The target was Retrotransposon Copia-like N-terminal domain-containing protein.

Target sequence: MAIVNLLPPSKGDHPGHLLVPIKLNRTNYPYWSKSMIHALTAKNKIGFINGSIEQPSEKDQPTEYTLWNQRNNMILSWLTHSVEPDLAKGVIHAKTAYQVWEDFKDQFS

Starting nanobody, numbered sequentially along the chain: QVQLVESGGGLVQAGDSLTLSCAASGRTSSVFRMGWFRQHPGKEREFVASISRRGRVTYYADSVKGRFTISRDDVKNMVYLQMNSLKPEDTAVYYCAAIRAIVGTVRPELYDYWGQGTQVTVSS

Structure prediction before any mutation:
């Protein structure tokens, strides 16, 4: 018996933070958006999609820009993986998570 | 299945304004975003501006921000590009483009439909 094979995988920061339980489709935006807002709020990242955390100047504030950019790219990755493939066109090329969020809100709300 | 026809190009002087129009026809209900690209002589097409279906979300290239305004009229199936404070470096063929994706992009290869282009020439 391989009891060791039944141990849960490492539990780093895995949860629905990368994804909510469902992917965005054309019918579930209200549930999806509320779930995403809860997940991003819990990770203290909601400011990237509501506009309160603005992109710093790379020239004038290079250290702040680097930290902002890392977080923005992480949220873009989460958004890419949280939508059905037929809705994902363009997300991987977007500059900011804010722009992606606003585009989905405009379409579905 | 979507046809785009640009109009409004021409020869103007630096500092002038010009409005480009794009008429869309065909199966426009599947188009979520429309925009403008431009191609300078000998260069690749570059993004200028885009606008969402409902007109509420717009994006601009840094080189035109504050000078160009994109707008649309869904009743007429028209998209407009108001170009103010024109410079010689704005000289290019301007193309209307449409994409069947919700999220905007600056990458021309992701756009599904293209117009034939309209020449804008800005003399100094």
């Amino acid at each position: 018996m391989a009891i060791v094979n039944l141990l849960p995988p490492s539990k780093g920061d895995h949860p629905g933070h990368l994804l909510v339980p469902i992917k965005l489709n054309r019918t579930n935006y209200p549930y999806w958006s509320k779930s995403m807002i809860h997940a991003l709020t819990a990770k203290n990242k909601i400011g990237f999609i509501n506009g309160s955390i603005e992109q710093p100047s790379e020239k004038d504030q290079p250290t702040e820009y680097t930290l902002w950019n890392q977080r923005n790219n992480m949220i873009l990755s989460w958004l890419t993986h949280s939508v059905e493939p037929d809705l994902a066109k363009g997300v991987i090329h977007a500059k900011t998570a804010y722009q992606v969020w606003e585009d989905f809100k405009d379409q579905f709300s | 299945q979507v046809q785009l026809v640009e109009s409004g190009g021409g020869l103007v002087q630096a500092g002038d304004s010009l409005t480009l129009s794009c008429a869309a026809s065909g199966r426009t209900s599947s188009v979520f975003r429309m925009g403008w690209f431009r191609q300078h002589p000998g260069k690749e097409r570059e993004f200028v501006a885009s606008i969402s279906r409902r007109g509420r979300v717009t994006y601009y290239a840094d080189s035109v921000k504050g000078r160009f305004t994109i707008s649309r009229d869904d009743v007429k199936n028209m998209v407009y590009l108001q170009m103010n404070s024109l410079k010689p470096e704005d000289t290019a063929v301007y193309y209307c483009a449409a994409i069947r994706a919700i999220v905007g992009t600056v990458r021309p290869e992701l756009y599904d439909y293209w117009g034939q282009g309209t020449q804008v020439t800005v003399s100094s």

All structures and binding effects described here were computed, not measured.

The first design carried Y59A/A101G, and the predicted effect on binding was detrimental. In the starting nanobody, Tyr59 of CDR2 lay against the target's Gln99 and Asp103 and hydrogen-bonded to both, while Ala101 of CDR3 touched the target's Lys89. Both replacements removed contacting atoms, but the variant could not be placed reliably on the target, and neither could be blamed alone. The starting sequence remained the incumbent, the best design so far.

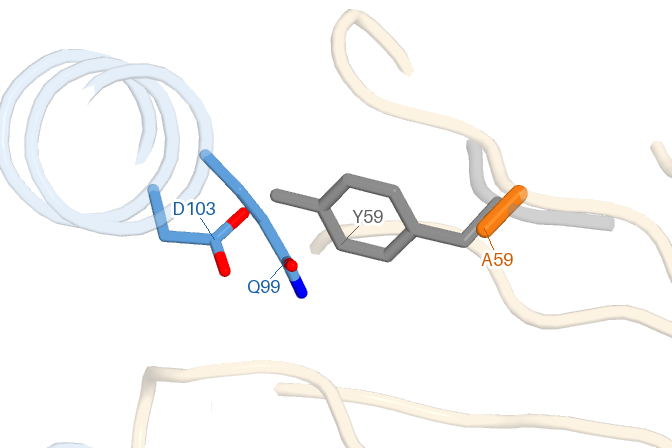
Y59A beside target Gln99 and Asp103, with the old side chain in gray, the new one in orange and target residues in blue. These views use one predicted model apiece and draw its polar contacts as dashes; the text goes by what most predictions agree on, which may be fewer bonds.

With F32M/Y59S in the sequence, predicted affinity was far lower. The ring of Phe32, in the binder's CDR1, had rested on the target's Gln107. This design gave up both that ring and the tyrosine, for a flexible thioether and a short hydroxyl group. No dependable model of the complex emerged to show which loss mattered.

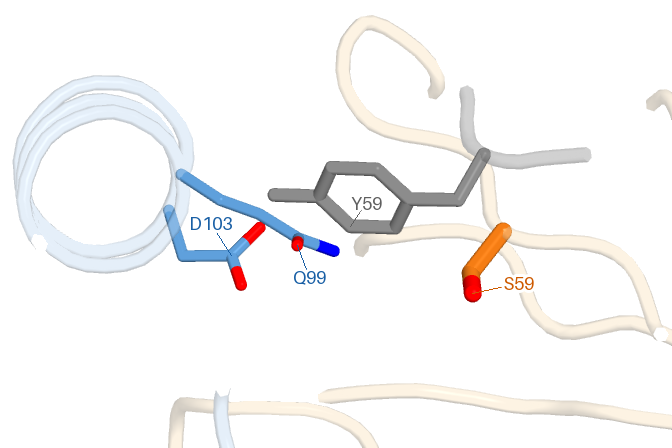
Y59S with target Gln99 and Asp103.

Following S52P/R107E, the nanobody was expected to bind less tightly. Its Ser52 had hydrogen-bonded to the target's Asp106, and its Arg107 had both packed against and hydrogen-bonded to the target's His93. Proline removed the hydroxyl, and glutamate brought negative charge toward an already acidic site. The binding geometry was uncertain, and the two effects could not be separated.

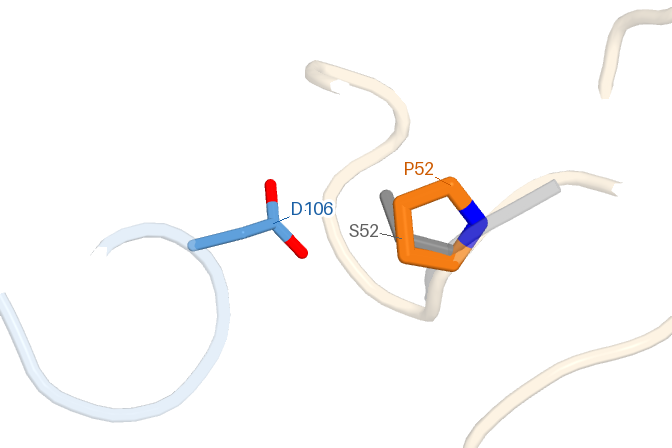
S52P with target Asp106.

After R54N alone, the target was predicted to be bound far worse than by the incumbent. The binder's Arg54 had reached from CDR2 to hydrogen-bond with the backbone of target Asp106 and Gln107, near the end of a helix. Helix C-termini generally welcome positive charge, so a short, neutral asparagine plausibly lacked both reach and attraction, although no reliable structure confirmed this.

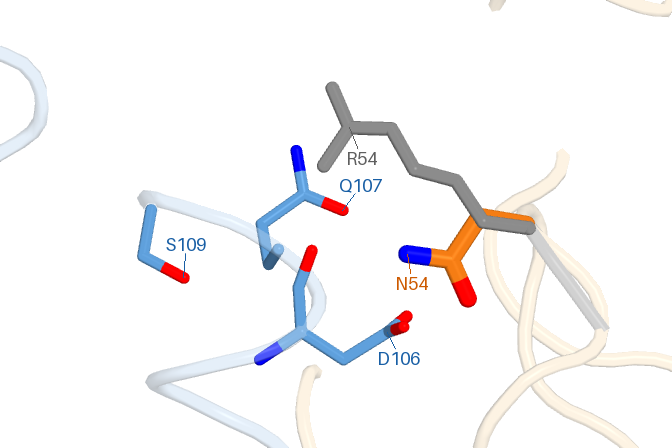
R54N laid onto the incumbent's pose, with target Asp106, Gln107 and Ser109.

The computed effect of F32T/I102F was strongly detrimental. Ile102 of the binder's CDR3 had nestled among target Asp103, Phe104, Gln107 and Phe108. A phenyl ring may have been too bulky for that niche, while threonine surrendered the aromatic contact at binder position 32. Without a trustworthy model of the complex, either explanation remained possible.

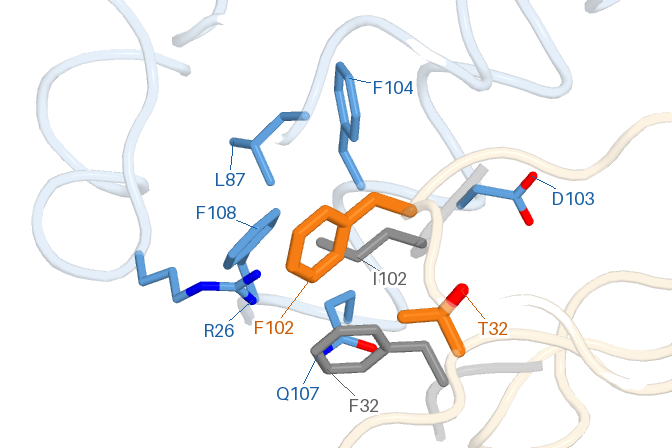
F32T/I102F among target Arg26, Leu87, Asp103, Phe104, Gln107 and Phe108.

Once R54K/I99Y/A101Q was introduced, predicted affinity was higher, and this design became the incumbent. The binder's Lys54 preserved a long, positive side chain and a hydrogen bond to the backbone of target Asp106. In CDR3, Gln101 lay against target Gly90 as well as Lys89, whereas Tyr99 left Lys89 and only grazed Gly90. Elsewhere, binder Leu110 and Asp112 lost their polar links to target Lys89, and binder Arg107 its packing on target His93. The contacts therefore explained the gain only in part.

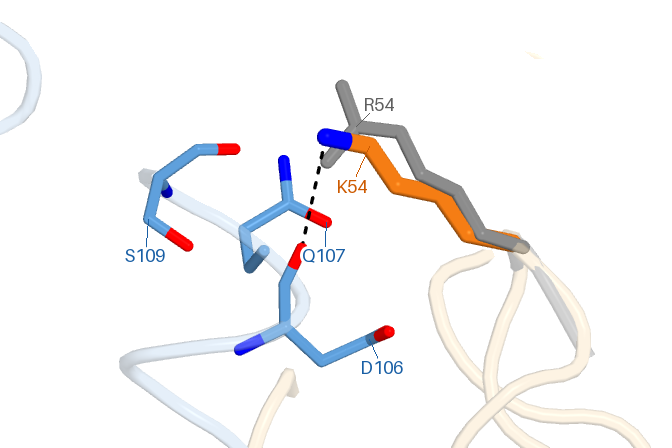
R54K with target Asp106, Gln107 and Ser109.

Following Y59G, the binder was predicted to hold the target about as tightly as the incumbent, which was retained. Glycine kept none of the tyrosine's contacts with target Gln99 and Asp103. Those contacts were apparently dispensable in this background, a caution against attributing the earlier setbacks to binder position 59 alone.

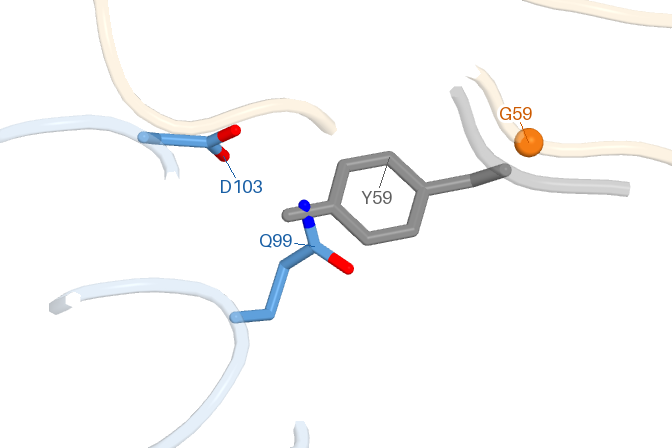
Y59G with target Gln99 and Asp103.

With R33P/S52E/R56N, the target was expected to be bound much worse than by the incumbent. The binder's Arg33 and Arg56 had formed salt bridges with target Asp103 and Asp106, respectively. Both positive charges were removed, and a carboxylate replaced the serine that had bonded to that same Asp106. Electrostatic mismatch was a reasonable inference, though proline might also have distorted CDR1, and the variant's placement was unresolved.

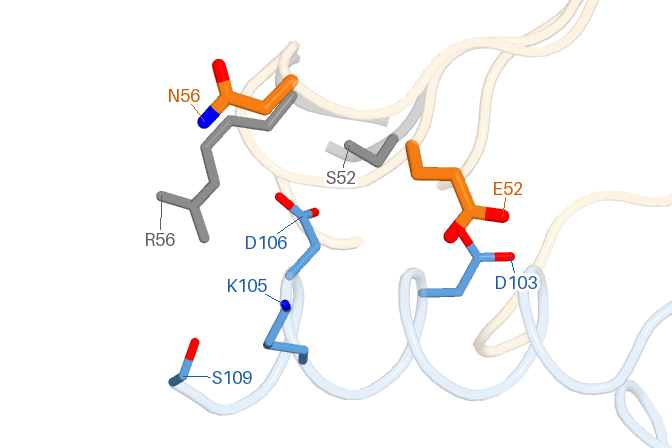
S52E/R56N laid onto the incumbent's pose, with target Asp103, Lys105, Asp106 and Ser109.

The modelled effect of K54P/G104S on binding was severely detrimental. Binder Lys54 had donated a hydrogen bond to the backbone of target Asp106, which proline cannot do. Binder Gly104 had bonded through its own backbone to target Asp103, an approach that even a small side chain might obstruct. No reliable complex was available to distinguish these possibilities.

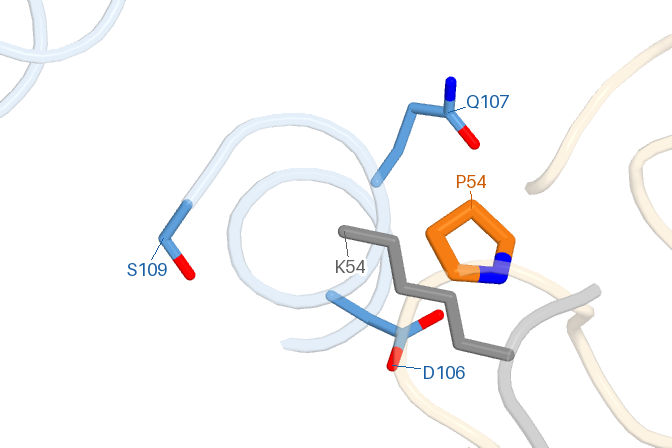
K54P laid onto the incumbent's pose, with target Asp106, Gln107 and Ser109.

With V31I/V57I/R100N in place, predicted affinity was essentially unchanged, and the incumbent stayed. Binder positions 31 and 100 made no persistent contact before or after. The larger Ile57 touched target Glu102 in addition to Asp106, but the nearby binder Tyr59 lost its packing on target Gln99 and Asp103. Contact seemed to have been redistributed along CDR2 without net benefit.

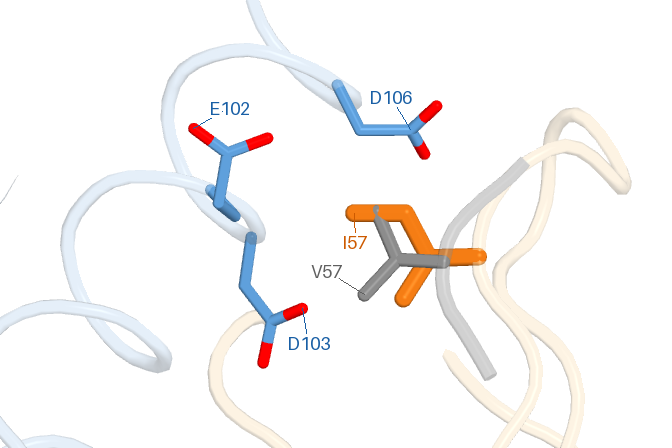
V57I with target Glu102, Asp103 and Asp106.

Following V57I/I102V, the nanobody was predicted to bind more tightly, and both replacements were carried forward. Its Ile57 again extended to target Glu102. Its Val102, one carbon smaller than isoleucine, still met target Asp103, Phe104, Gln107 and Phe108, suggesting that a compact branched residue was enough for this niche. Neither replacement was tested alone, so the credit belonged to the pair.

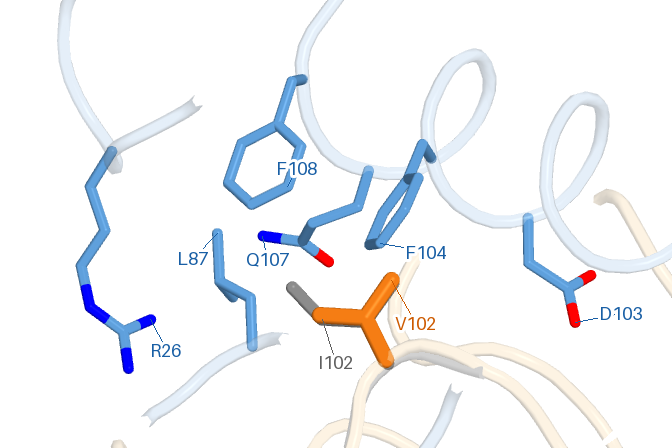
I102V among target Arg26, Leu87, Asp103, Phe104, Gln107 and Phe108.

After S52P/V102I, the target was predicted to be bound worse than by the incumbent. Binder Pro52 packed against target Asp106 where serine had hydrogen-bonded, and binder Arg56 exchanged its salt bridge to that aspartate for a backbone hydrogen bond. The restored Ile102 touched the same target residues as valine, so any cost of its extra bulk was not evident from the contacts.

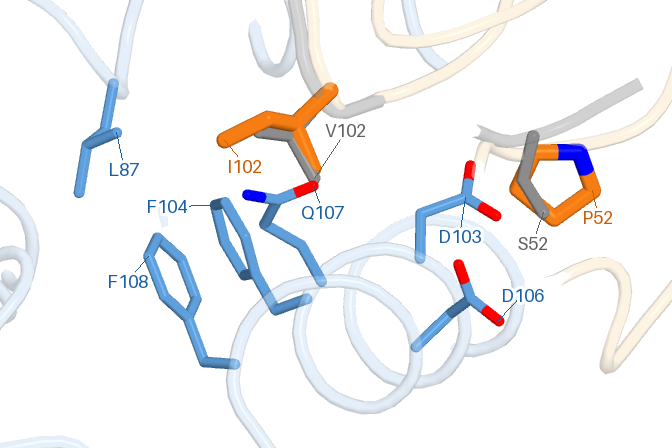
S52P/V102I with target Leu87, Asp103, Phe104, Asp106, Gln107 and Phe108.

The predicted effect of S52P/R100N was favorable, making this design the incumbent. Binder Pro52 only brushed target Asp106, as binder Asn100 did target Asp86. The larger change lay along CDR2, where the backbones of Arg56 and Ile57 gained hydrogen bonds to target Asp106, while Lys54 and Arg56 gave up some earlier contacts. Proline may have shaped the loop to present its backbone to the carboxylate. It had also appeared in designs that fared worse, however, so any benefit seemed to depend on its companions.

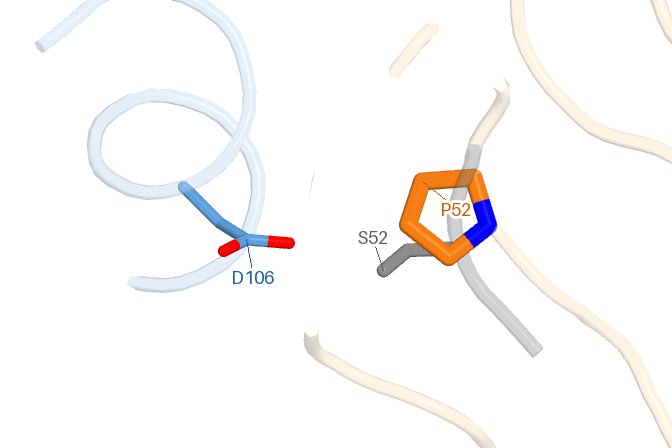
S52P beside target Asp106.

Once F32L/D112Y was in the sequence, computed affinity was far lower. In the incumbent, Phe32 spanned target Arg26, Leu87 and Gln107, and Asp112 again formed a salt bridge with target Lys89. Leucine barely reached Gln107, and tyrosine found no lasting partner. The new CDR2 backbone bonds also disappeared, as did a bond from binder Gln101 to the backbone of target Asp86. Losing the ring, the charge or both apparently unsettled the wider interface.

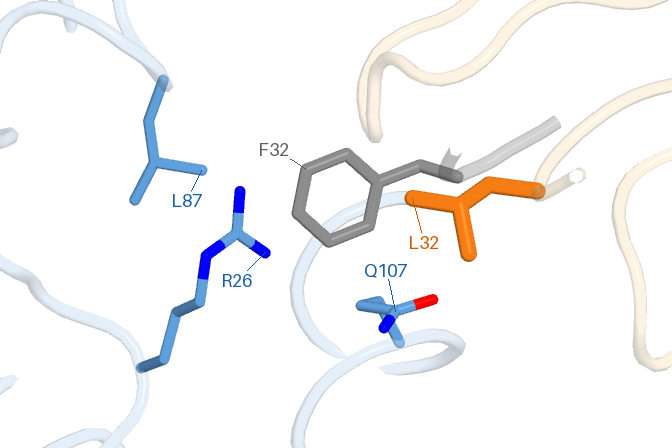
F32L with target Arg26, Leu87 and Gln107.

Following P108A, the nanobody was expected to bind about as tightly as the incumbent, and the replacement was not kept. Neither residue at this CDR3 position engaged the target consistently, and the proline's rigidity appeared unnecessary. A new hydrogen bond from the backbone of binder Ser29 to target Arg26 brought no evident advantage.

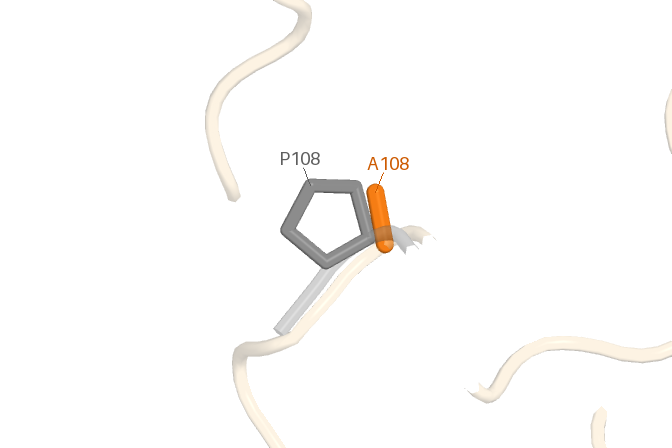
P108A, with no target residue near enough to be drawn.

With P52L/I57V/V102P, the target was predicted to be held less well than by the incumbent. Binder Leu52 gained packing on target Asp106 and Gln107, but Val57 lost the isoleucine's contacts, including its backbone bond to Asp106. In CDR3, Pro102 traded target Asp103 for Leu87. The bulkier leucine may have displaced the adjoining stretch of CDR2, although the three effects were not isolated.

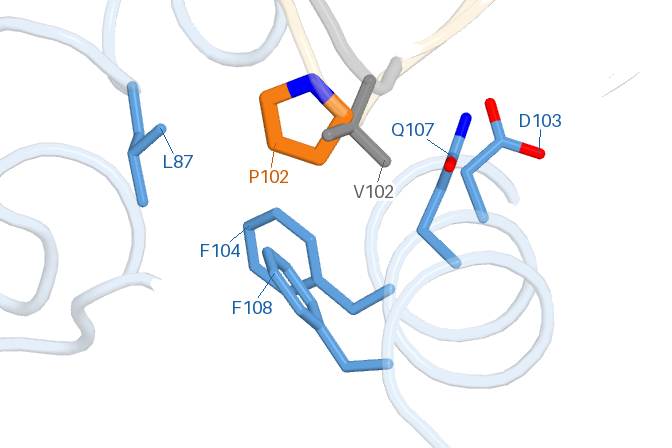
V102P among target Leu87, Asp103, Phe104, Gln107 and Phe108.

The computed effect of I57N/V103T was roughly neutral, leaving the incumbent in place. Binder Asn57 kept the backbone bond to target Asp106 and added hydrogen bonds to target Asp103 and the backbone of Glu102. Binder Thr103 still touched target Gln99 and Val100 but lost Gly90 and Phe104. Polar gains at one position may have offset lost nonpolar packing at the other.

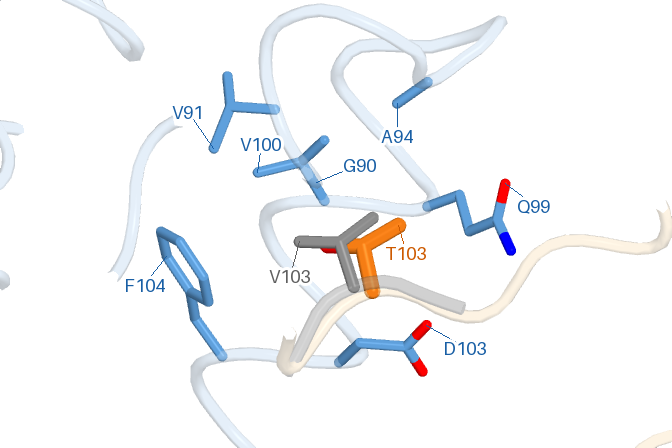
V103T among target Gly90, Val91, Ala94, Gln99, Val100, Asp103 and Phe104.

With R53L in the sequence, predicted affinity was higher, and the design became the incumbent. Neither arginine nor leucine at this CDR2 position made a sustained contact with the target, so the contacts did not explain the improvement. An indirect influence on the shape of the loop, or reduced charge crowding beside binder Lys54 and Arg56, was conceivable.

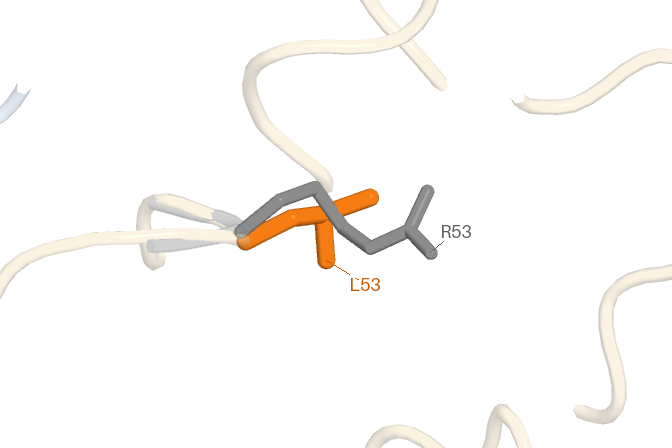
R53L, with no target residue near enough to be drawn.

Following S29D/F32Y/R33W, the nanobody was predicted to bind less tightly. All three replacements lay in CDR1. Asp29 lost the serine's glancing contact with target Arg26. Tyr32 hydrogen-bonded to that arginine but no longer packed on it or on target Leu87, and Tryp­tophan at position 33 merely lay against target Asp103 where arginine had formed a salt bridge. The new contacts presumably did not repay the lost packing and charge pairing.

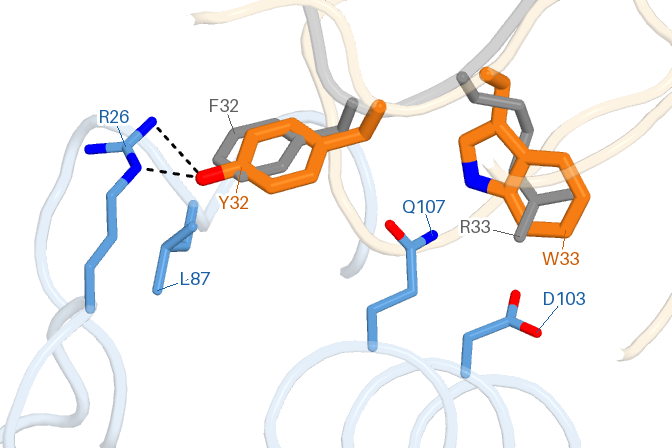
F32Y/R33W with target Arg26, Leu87, Asp103 and Gln107.

The best design overall was thus the one completed by R53L. It carried S52P/R53L/R54K/V57I/I99Y/R100N/A101Q/I102V, had a confidently modelled interface, and was predicted to bind far better than the starting nanobody.

Final sequence: QVQLVESGGGLVQAGDSLTLSCAASGRTSSVFRMGWFRQHPGKEREFVASIPLKGRITYYADSVKGRFTISRDDVKNMVYLQMNSLKPEDTAVYYCAAYNQVVGTVRPELYDYWGQGTQVTVSS

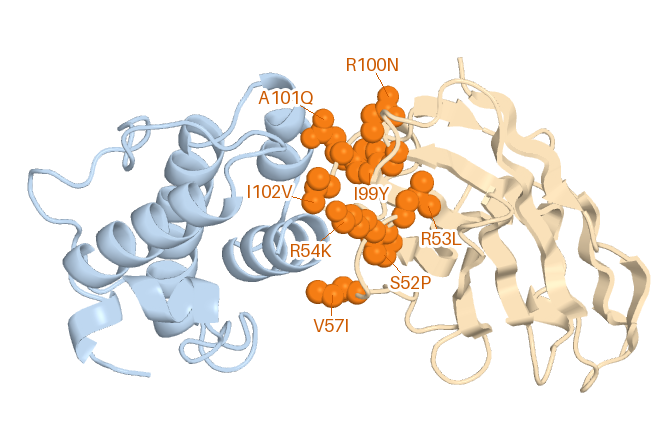
The final complex, with the target in pale blue, the binder in pale orange and side chains that differ from the start as orange spheres.

The predictions favored a binder that met the target's Asp103 and Asp106 with positive charge and hydrogen-bond donors. Binder Arg33 and the Gly104 backbone served the first aspartate, and the backbones of Arg56 and Ile57 served the second. Nearby, binder position 54 did best with a long, basic side chain. The target's nonpolar surface around Val100, Phe104 and Phe108 suited compact valines at binder positions 102 and 103. On the flanks, binder Phe32 covered target Arg26, Leu87 and Gln107, binder Gln101 bonded to the target backbone at Asp86, Lys89 and Gly90, and binder Arg107 and Leu110 met target His93.

The calculations tolerated the loss of binder Tyr59 or Pro108 when each was replaced alone, and preferred leucine to arginine at position 53. They argued most directly against shortening and neutralizing binder position 54. On the less certain evidence of combined replacements, they also disfavored removing the binder's Phe32 or Arg33, placing an aromatic ring or proline at its position 102, and bringing new negative charge toward the target's aspartates.